# Mutating a minibinder against the UPF0250 protein DW133_05785

The target was the UPF0250 protein DW133_05785, from Sutterellaceae.

Target sequence: MTDKQNLIEEQDSLIEFPCDFPIKVMGASVPHFAETIGAAVRELVPDFDPTTITERKSTGNKYTALTVTVRATSRAQLDSIYLMLTSHPLVKIVL

Starting minibinder: MSKKSKRKKARKEFAEDLLEIFKQRIKYMKMTGGKSPAGMTLEKFAKKAIKAYNIYVVDDEED

This is the structural model for those sequences.
């Protein structure tokens, strides 16, 4: 029983951090949206390179979608990043 | 490229982005024993993705 549980937990504990985790961040199209979000992410992830942010505007240019890929080192770090982004005044949706 | 072709391409690209993110979320949940970042279940993720599509693609098309 214990040996089987340890084997199963060992398989489950093969969670690989660090990992690259893409986050979709959407808001209304405002000047410097990507730069502003990138700076906010760097406050939580100091080695984040904001030049890696890609952006795509909606067809009518009302909205901008960013792809922010972070090198996540822990679940707690990812939780912090998502909480900051969902509370950011420029951000409407975080995926 | 025409306005209609530009809109069709944007819809396809946005849907492909969402699909890729869904795949990565499923992989993440399998790696973490069913836990999601910031308590975002797959149901919450799907609802947000539908909202994002409606705002990004549908609402923008109503010029």
């Amino acid at each position: 029983m214990t040996d089987k549980q340890n084997l199963i937990e060992e398989q489950d504990s093969l969670i690989e951090f660090p990992c690259d985790f893409p986050i979709k961040v959407m808001g209304a199209s405002v000047p410097h949206f990507a730069e502003t979000i990138g700076a906010a992410v760097r406050e939580l992830v100091p080695d984040f390179d904001p030049t890696t942010i890609t952006e795509r505007k909606s067809t009518g240019n009302k909205y901008t979608a960013l792809t922010v890929t972070v090198r996540a080192t822990s679940r707690a770090q990812l939780d912090s990043i998502y909480l900051m982004l969902t509370s950011h005044p420029l951000v409407k949706i975080v995926l | 490229m025409s306005k209609k072709s530009k809109r069709k391409k944007a819809r396809k690209e946005f849907a492909e982005d969402l699909l890729e993110i869904f795949k990565q979320r499923i992989k993440y949940m399998k790696m973490t024993g069913g836990k999601s970042p910031a308590g975002m279940t797959l149901e919450k993720f799907a609802k947000k993705a539908i909202k994002a599509y409606n705002i990004y693609v549908v609402d923008d098309e109503e010029d």

All structures and effects on binding described here were computed, and none was tested by experiment.

## 1. D17H, R25M, Y28N and K48R

The first mutant combined D17H, R25M, Y28N and K48R, and its predicted affinity was far lower than that of the starting design. On the binder's first helix, Asp17 had formed salt bridges with target Lys24 and Arg56. Binder Arg25 had lain against target Phe21, hydrogen bonding to Tyr82 and the backbone of Pro22 and Leu95, while binder Tyr28 had nestled among target Phe17, Phe21 and Leu78. Lys48, on the binder's second helix, had only skimmed the target's last strand.

The mutant could not be placed reliably on the target. Removing charge pairs, hydrogen bonds and an aromatic ring together was probably too much, but no single mutation could be blamed. The starting design remained the current lead.

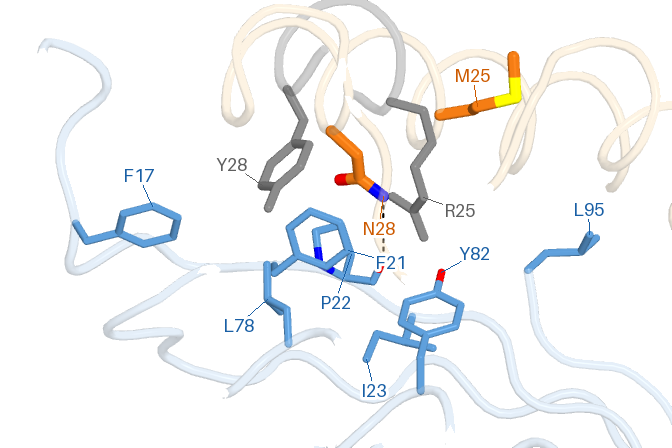
Y28N and R25M, with old side chains in gray, new ones in orange and target residues, including Phe21, Leu78 and Tyr82, in blue. Dashes in these pictures mark polar contacts in a single prediction; the description keeps to bonds found in a majority of the models.

## 2. K6S

K6S was predicted to be neutral and was not kept. Early in the binder's first helix, lysine and serine alike only grazed target Thr59, so there was apparently little to lose.

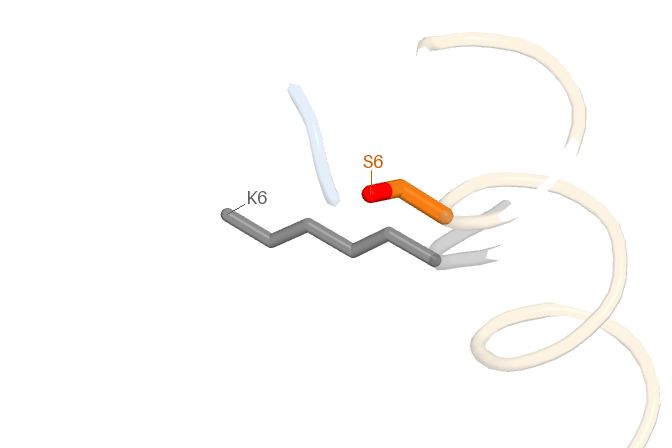
K6S, with no target residue near enough to be drawn.

## 3. E61Q

E61Q left predicted affinity about the same, and the current lead stood. In the binder's tail, Glu61 had brushed target Thr59, whereas the uncharged glutamine made no lasting contact.

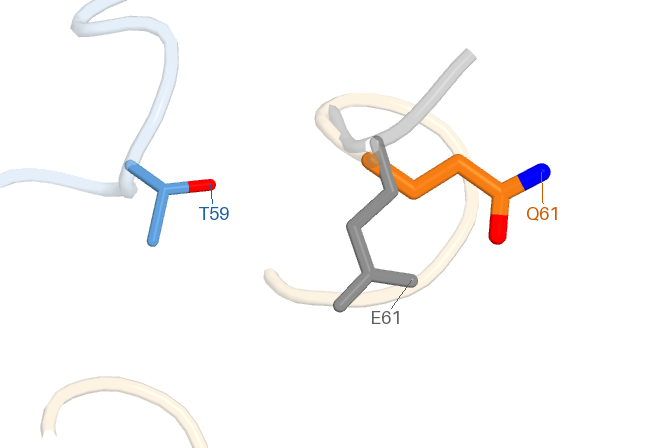
E61Q beside target Thr59.

## 4. E13Q

With E13Q, predicted affinity was essentially unchanged. Glu13, on the binder's first helix, had hydrogen bonded through its backbone to target Arg56. Glutamine also hydrogen bonded to that arginine and leaned against it, suggesting that an amide of similar length could stand in for the acid. The mutation was not retained.

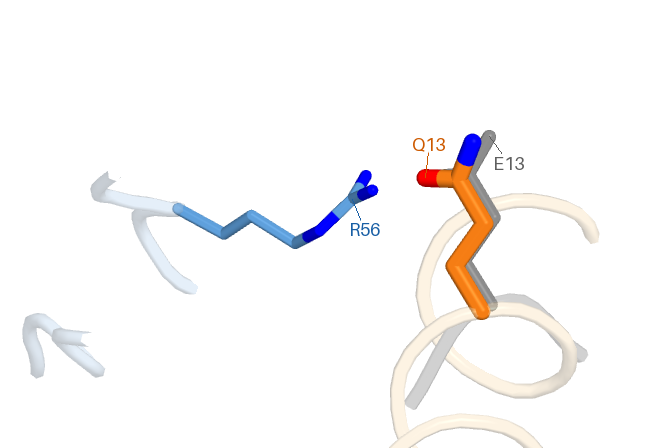
E13Q next to target Arg56.

## 5. K35R

The prediction for K35R was neutral. Lys35, in the loop between the binder's helices, had no persistent partner, and arginine only just reached the similarly charged target Arg75. Binder Tyr28 lost touch with target Leu78, and binder Asp60 lost a hydrogen bond to target Thr59. Lysine stayed.

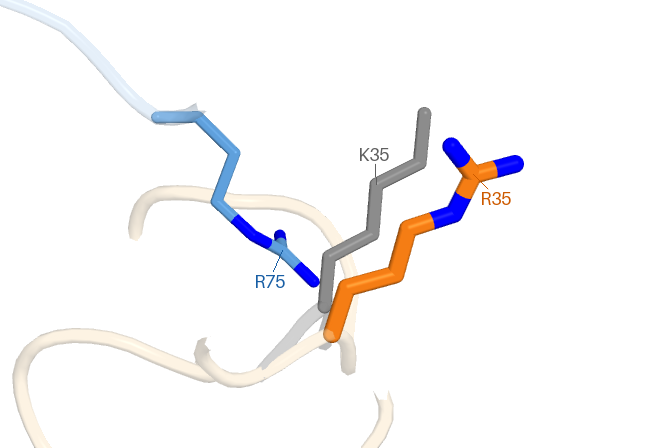
K35R near target Arg75.

## 6. F14L

F14L made no appreciable difference to predicted affinity. The ring of Phe14, on the binder's first helix, had rested on target Met26, which the smaller leucine scarcely reached. Binder Tyr56 also came away from target Arg56. Neither contact appeared critical, and the current lead was unchanged.

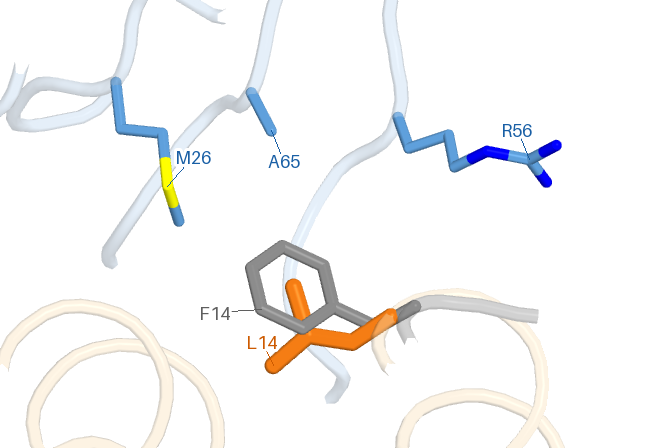
F14L with target Met26, Arg56 and Ala65.

## 7. Q24F

Q24F was predicted to be neutral. Gln24, on the binder's first helix, had touched target Pro22, and phenylalanine covered target Phe21 as well, while binder Thr32 parted from target Arg75. The extra nonpolar contact brought no evident net benefit, and the mutation was dropped.

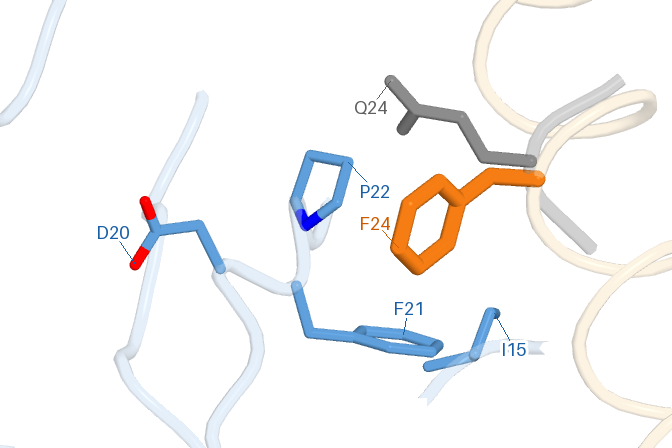
Q24F among target Ile15, Asp20, Phe21 and Pro22.

## 8. M31Y

Predicted affinity held roughly steady with M31Y. At the end of the binder's first helix, methionine had met target Ile15 and Glu16, and tyrosine met Leu14 and Ile15 instead. This looked like an even exchange along the same stretch of target, and it was not carried forward.

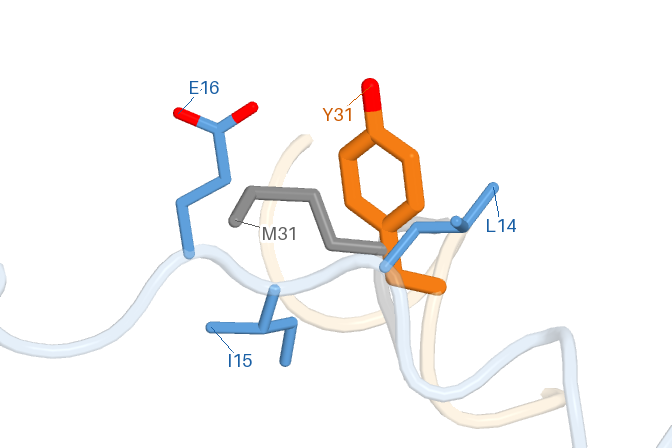
M31Y alongside target Leu14, Ile15 and Glu16.

## 9. D60S

D60S came out neutral in the prediction. Asp60, at the end of the binder's second helix, had hydrogen bonded to target Ser58 and Thr59 and to the backbone of Thr59, Gly60 and Lys62. Serine kept no stable hold on this loop. The contacts did not explain so mild a result, although exposed hydrogen bonds often contribute little because water competes for them. The starting design was still the current lead.

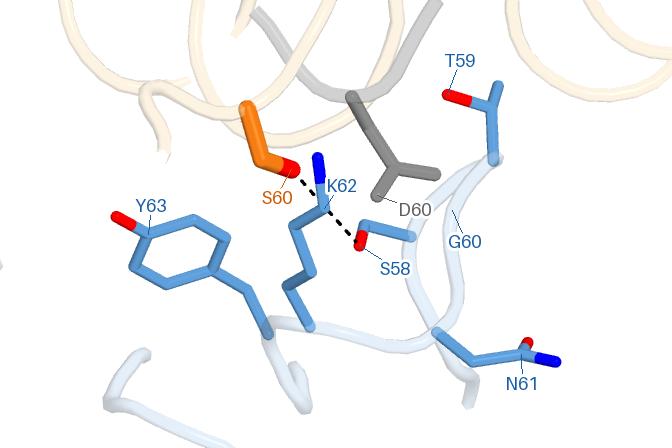
D60S with the target segment from Ser58 to Tyr63.

## 10. F14I

F14I gave a higher predicted affinity, and this mutant became the current lead. Unlike the phenylalanine, which had rested on target Met26, isoleucine made no sustained contact with the target. Elsewhere, binder Glu13 settled against target Arg56, binder Gln24 hydrogen bonded to the backbone of target Asp20, and binder Ile55 reached target Ile93. Binder Ala38 and Asp60 gave up some contacts.

Since leucine had been neutral here, removing the ring was not a sufficient explanation. Isoleucine branches closer to the backbone and may have altered how the helices sat, but its own contacts did not account for the gain.

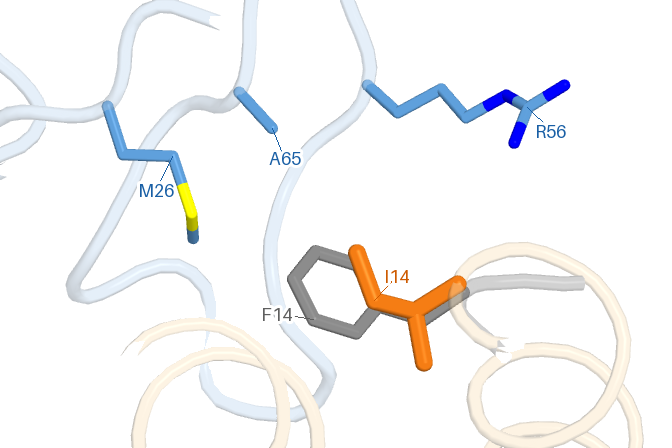
F14I with target Met26, Arg56 and Ala65.

## 11. Q24N, M31A, T32N and Y56W

Together, Q24N, M31A, T32N and Y56W were predicted to be beneficial, and all four joined F14I in the current lead. On the binder's second helix, Tyr56 had lain against target Met26, Arg56, Lys57, Ser58 and Ala65. Tryptophan kept those neighbors and added target Tyr63 and Thr64, while giving up hydrogen bonds to Lys57 and Thr59.

Binder Asn24 retained target Pro22 but lost Phe21 and the bond to Asp20. Binder Ala31 touched target Leu14 and Ile15 in place of Ile15 and Phe17, and binder Asn32 met target Arg75 more lightly than threonine had. Broader coverage by the indole ring was a plausible contribution, but no mutant separated it from the other changes.

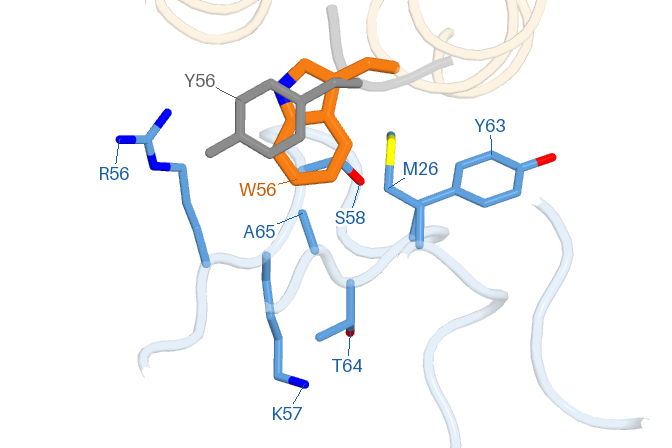
Y56W amid target Met26, Arg56 to Ser58, and Tyr63 to Ala65.

## 12. R25I

Predicted affinity was higher with R25I, which was carried into the current lead. Binder Arg25 had contacted target Phe21 and hydrogen bonded to Tyr82, whereas isoleucine merely grazed Phe21. Binder Ala49 gained contact with target Leu95, and binder Lys35 no longer sat near the like charge of target Arg75, though binder Ile21 and Met40 each lost some contact.

Arginine is costly to strip of water, and in these largely nonpolar surroundings its hydrogen bond may not have repaid that cost. Methionine had been tried here only alongside other mutations, so it offered no separate test of the idea.

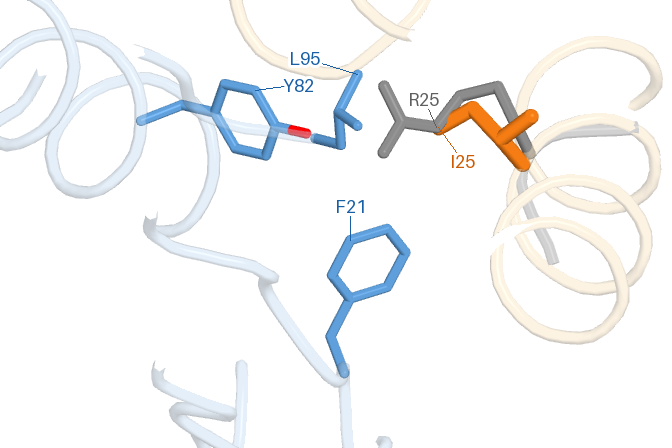
R25I with target Phe21, Tyr82 and Leu95.

## 13. E13Q, A38L, K44E and I55E

The combination of E13Q, A38L, K44E and I55E was predicted to be strongly deleterious and was discarded. Binder Gln13 stayed against target Arg56, and binder position 44 had no regular partner before or after. In the binder's loop, Leu38 preserved alanine's backbone hydrogen bond to target Asp79 and its contact with Leu83, and extended to Tyr82.

On the binder's second helix, Ile55 had fitted against target Met26, Tyr63 and Ile93. Of these, glutamate held only Tyr63, adding a salt bridge to target Lys92. A charge on that hydrophobic patch was a likely culprit, although this mutant alone could not establish it.

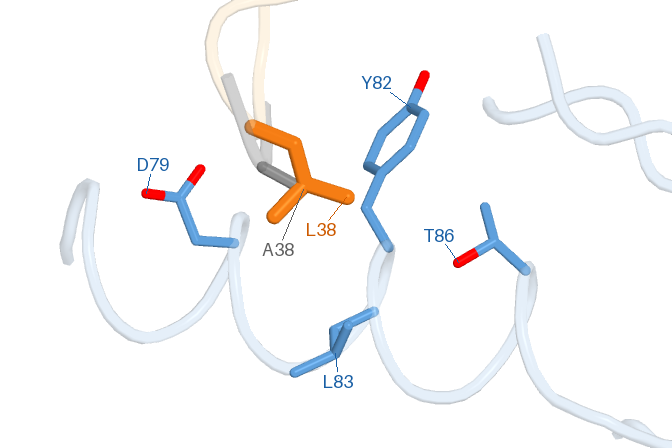
A38L beside target Asp79, Tyr82, Leu83 and Thr86.

## 14. A10V

A10V lowered predicted affinity sharply and was rejected. Ala10, on the binder's first helix, had made no consistent contact, and valine came just within reach of target Lys57 and Thr59. Binder Glu13 and Trp56 gained polar interactions, but binder Lys9, Pro37 and Ala52 separated from target Thr59, Phe21 and Met26, respectively. Valine is bulkier than alanine and less suited to a helix, so it may have disturbed the seating of the whole binder.

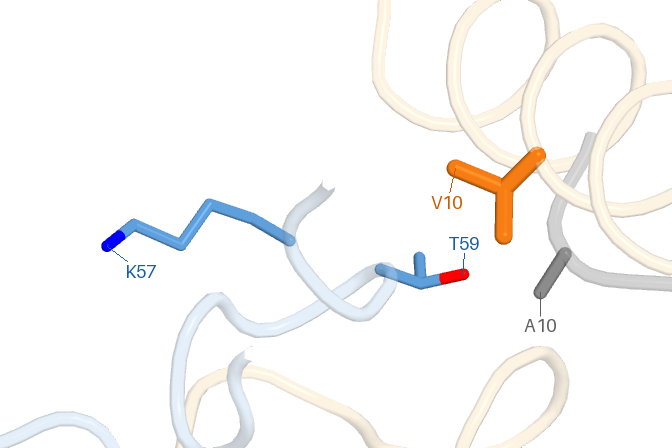
A10V near target Lys57 and Thr59.

## 15. S5E

S5E was predicted to be neutral. Near the binder's amino terminus, neither serine nor glutamate engaged the target in any lasting way, leaving the added charge without a partner there. Serine was kept.

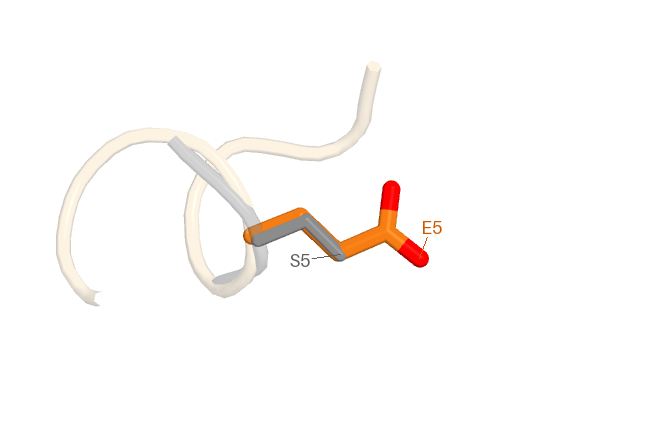
S5E, with no target residue close enough to appear.

## 16. K9L

For K9L, predicted affinity was about that of the current lead, which stayed in place. Both side chains reached from the binder's first helix to target Thr59, suggesting that this contact relied more on lysine's hydrocarbon stem than on its charge.

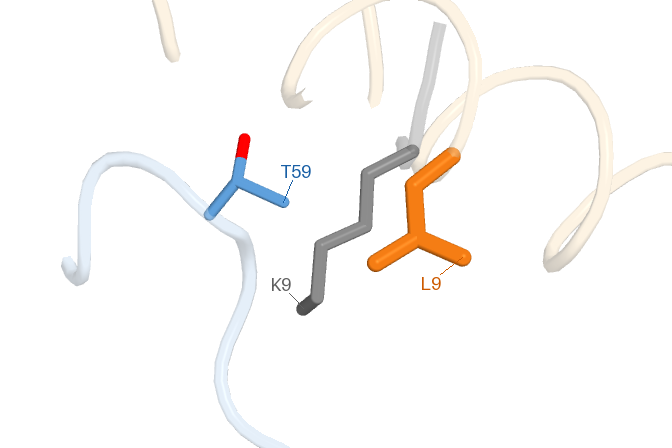
K9L next to target Thr59.

## 17. E13A

Predicted affinity was much lower with E13A, so glutamate stayed. Binder Ala13 still touched target Arg56 and added a hydrogen bond to it through its backbone. Farther away, binder Lys9 left target Thr59, and binder Asp59 lost its backbone hydrogen bond to target Lys62.

The local contacts did not explain so large a drop. Because glutamine had been tolerated in the starting design, a long polar side chain may have mattered more than the negative charge itself.

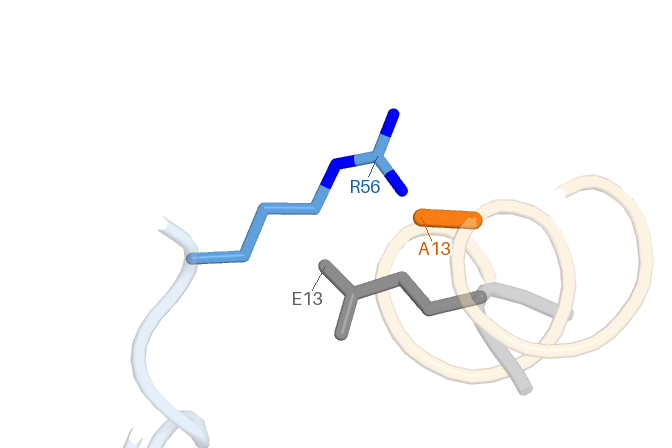
E13A beside target Arg56.

## 18. E13M, K30E, K51Y and D59L

The mutant carrying E13M, K30E, K51Y and D59L had a far lower predicted affinity and was set aside. In the current lead, binder Glu13 lay against target Arg56, binder Lys30 brushed target Asp12, and binder Lys51 rested on target Ile93. Binder Asp59 touched target Tyr63 and hydrogen bonded through its backbone to Lys62.

No trustworthy arrangement of the mutant complex emerged, so there were no new contacts to interpret. Every mutation removed or reversed a charge, and their effects could not be separated.

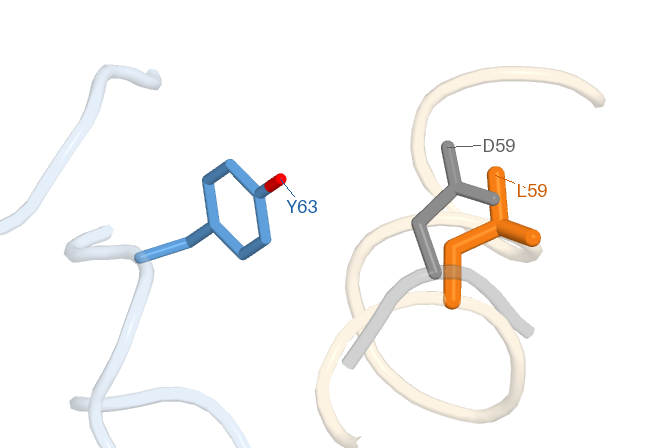
D59L with target Tyr63.

## 19. I55E

On its own, I55E was predicted to be strongly deleterious, and it was not adopted. Where binder Ile55 had fitted against target Met26, Tyr63 and Ile93, glutamate made only glancing contact with those residues and Lys92. Binder Lys6 and Lys9 also lost target Thr59, and binder Asp59 lost its bond to target Lys62.

This mutation was therefore enough to produce a large drop like that of mutant 13. Glutamate fared badly with or without a salt bridge to target Lys92, which pointed to a need for a nonpolar side chain here.

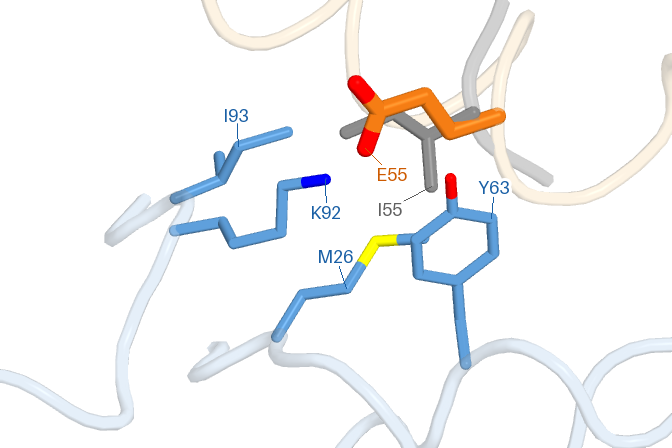
I55E among target Met26, Tyr63, Lys92 and Ile93.

## The final design and what the target favored

The best design was mutant 12, carrying F14I, Q24N, R25I, M31A, T32N and Y56W. Its predicted affinity was far higher than that of the starting design, and its interface was modeled with confidence.

Final sequence: MSKKSKRKKARKEIAEDLLEIFKNIIKYMKANGGKSPAGMTLEKFAKKAIKAYNIWVVDDEED

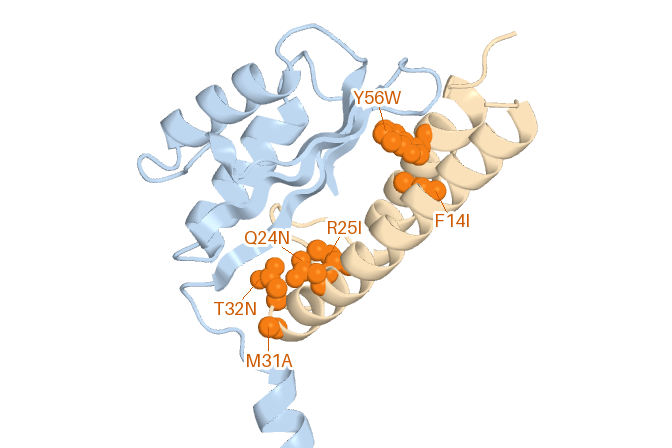
The whole final complex, with the target in pale blue, the binder in pale orange and side chains that differ from the start as orange spheres.

The predictions favored a binder that covered the target's nonpolar surfaces. On the second helix, binder Ala52, Ile55 and Trp56 together covered target Met26, Tyr63 and Ile93, while binder Phe45 and Ala49 met target Leu95. The case for a hydrophobic side chain was clearest at position 55, since tryptophan at 56 arrived only as part of a group. Binder Tyr28 and Pro37 covered target Phe21 and Leu78. Polar support came from binder Asp17, paired with target Lys24 and Arg56, and from the backbone of binder Ala38, bonded to target Asp79, although none of these four binder residues was mutated alone.

Along the binder's first helix, the predictions preferred a small alanine at 10, a long polar side chain at 13, and isoleucine at 14 and 25, even though neither isoleucine made much direct contact. Binder positions 5, 6, 9, 35, 60 and 61 tolerated the substitutions tried. The changes to avoid, by these predictions, were valine at 10, trimming 13 to alanine, and an acidic side chain at 55, even with a target lysine within reach.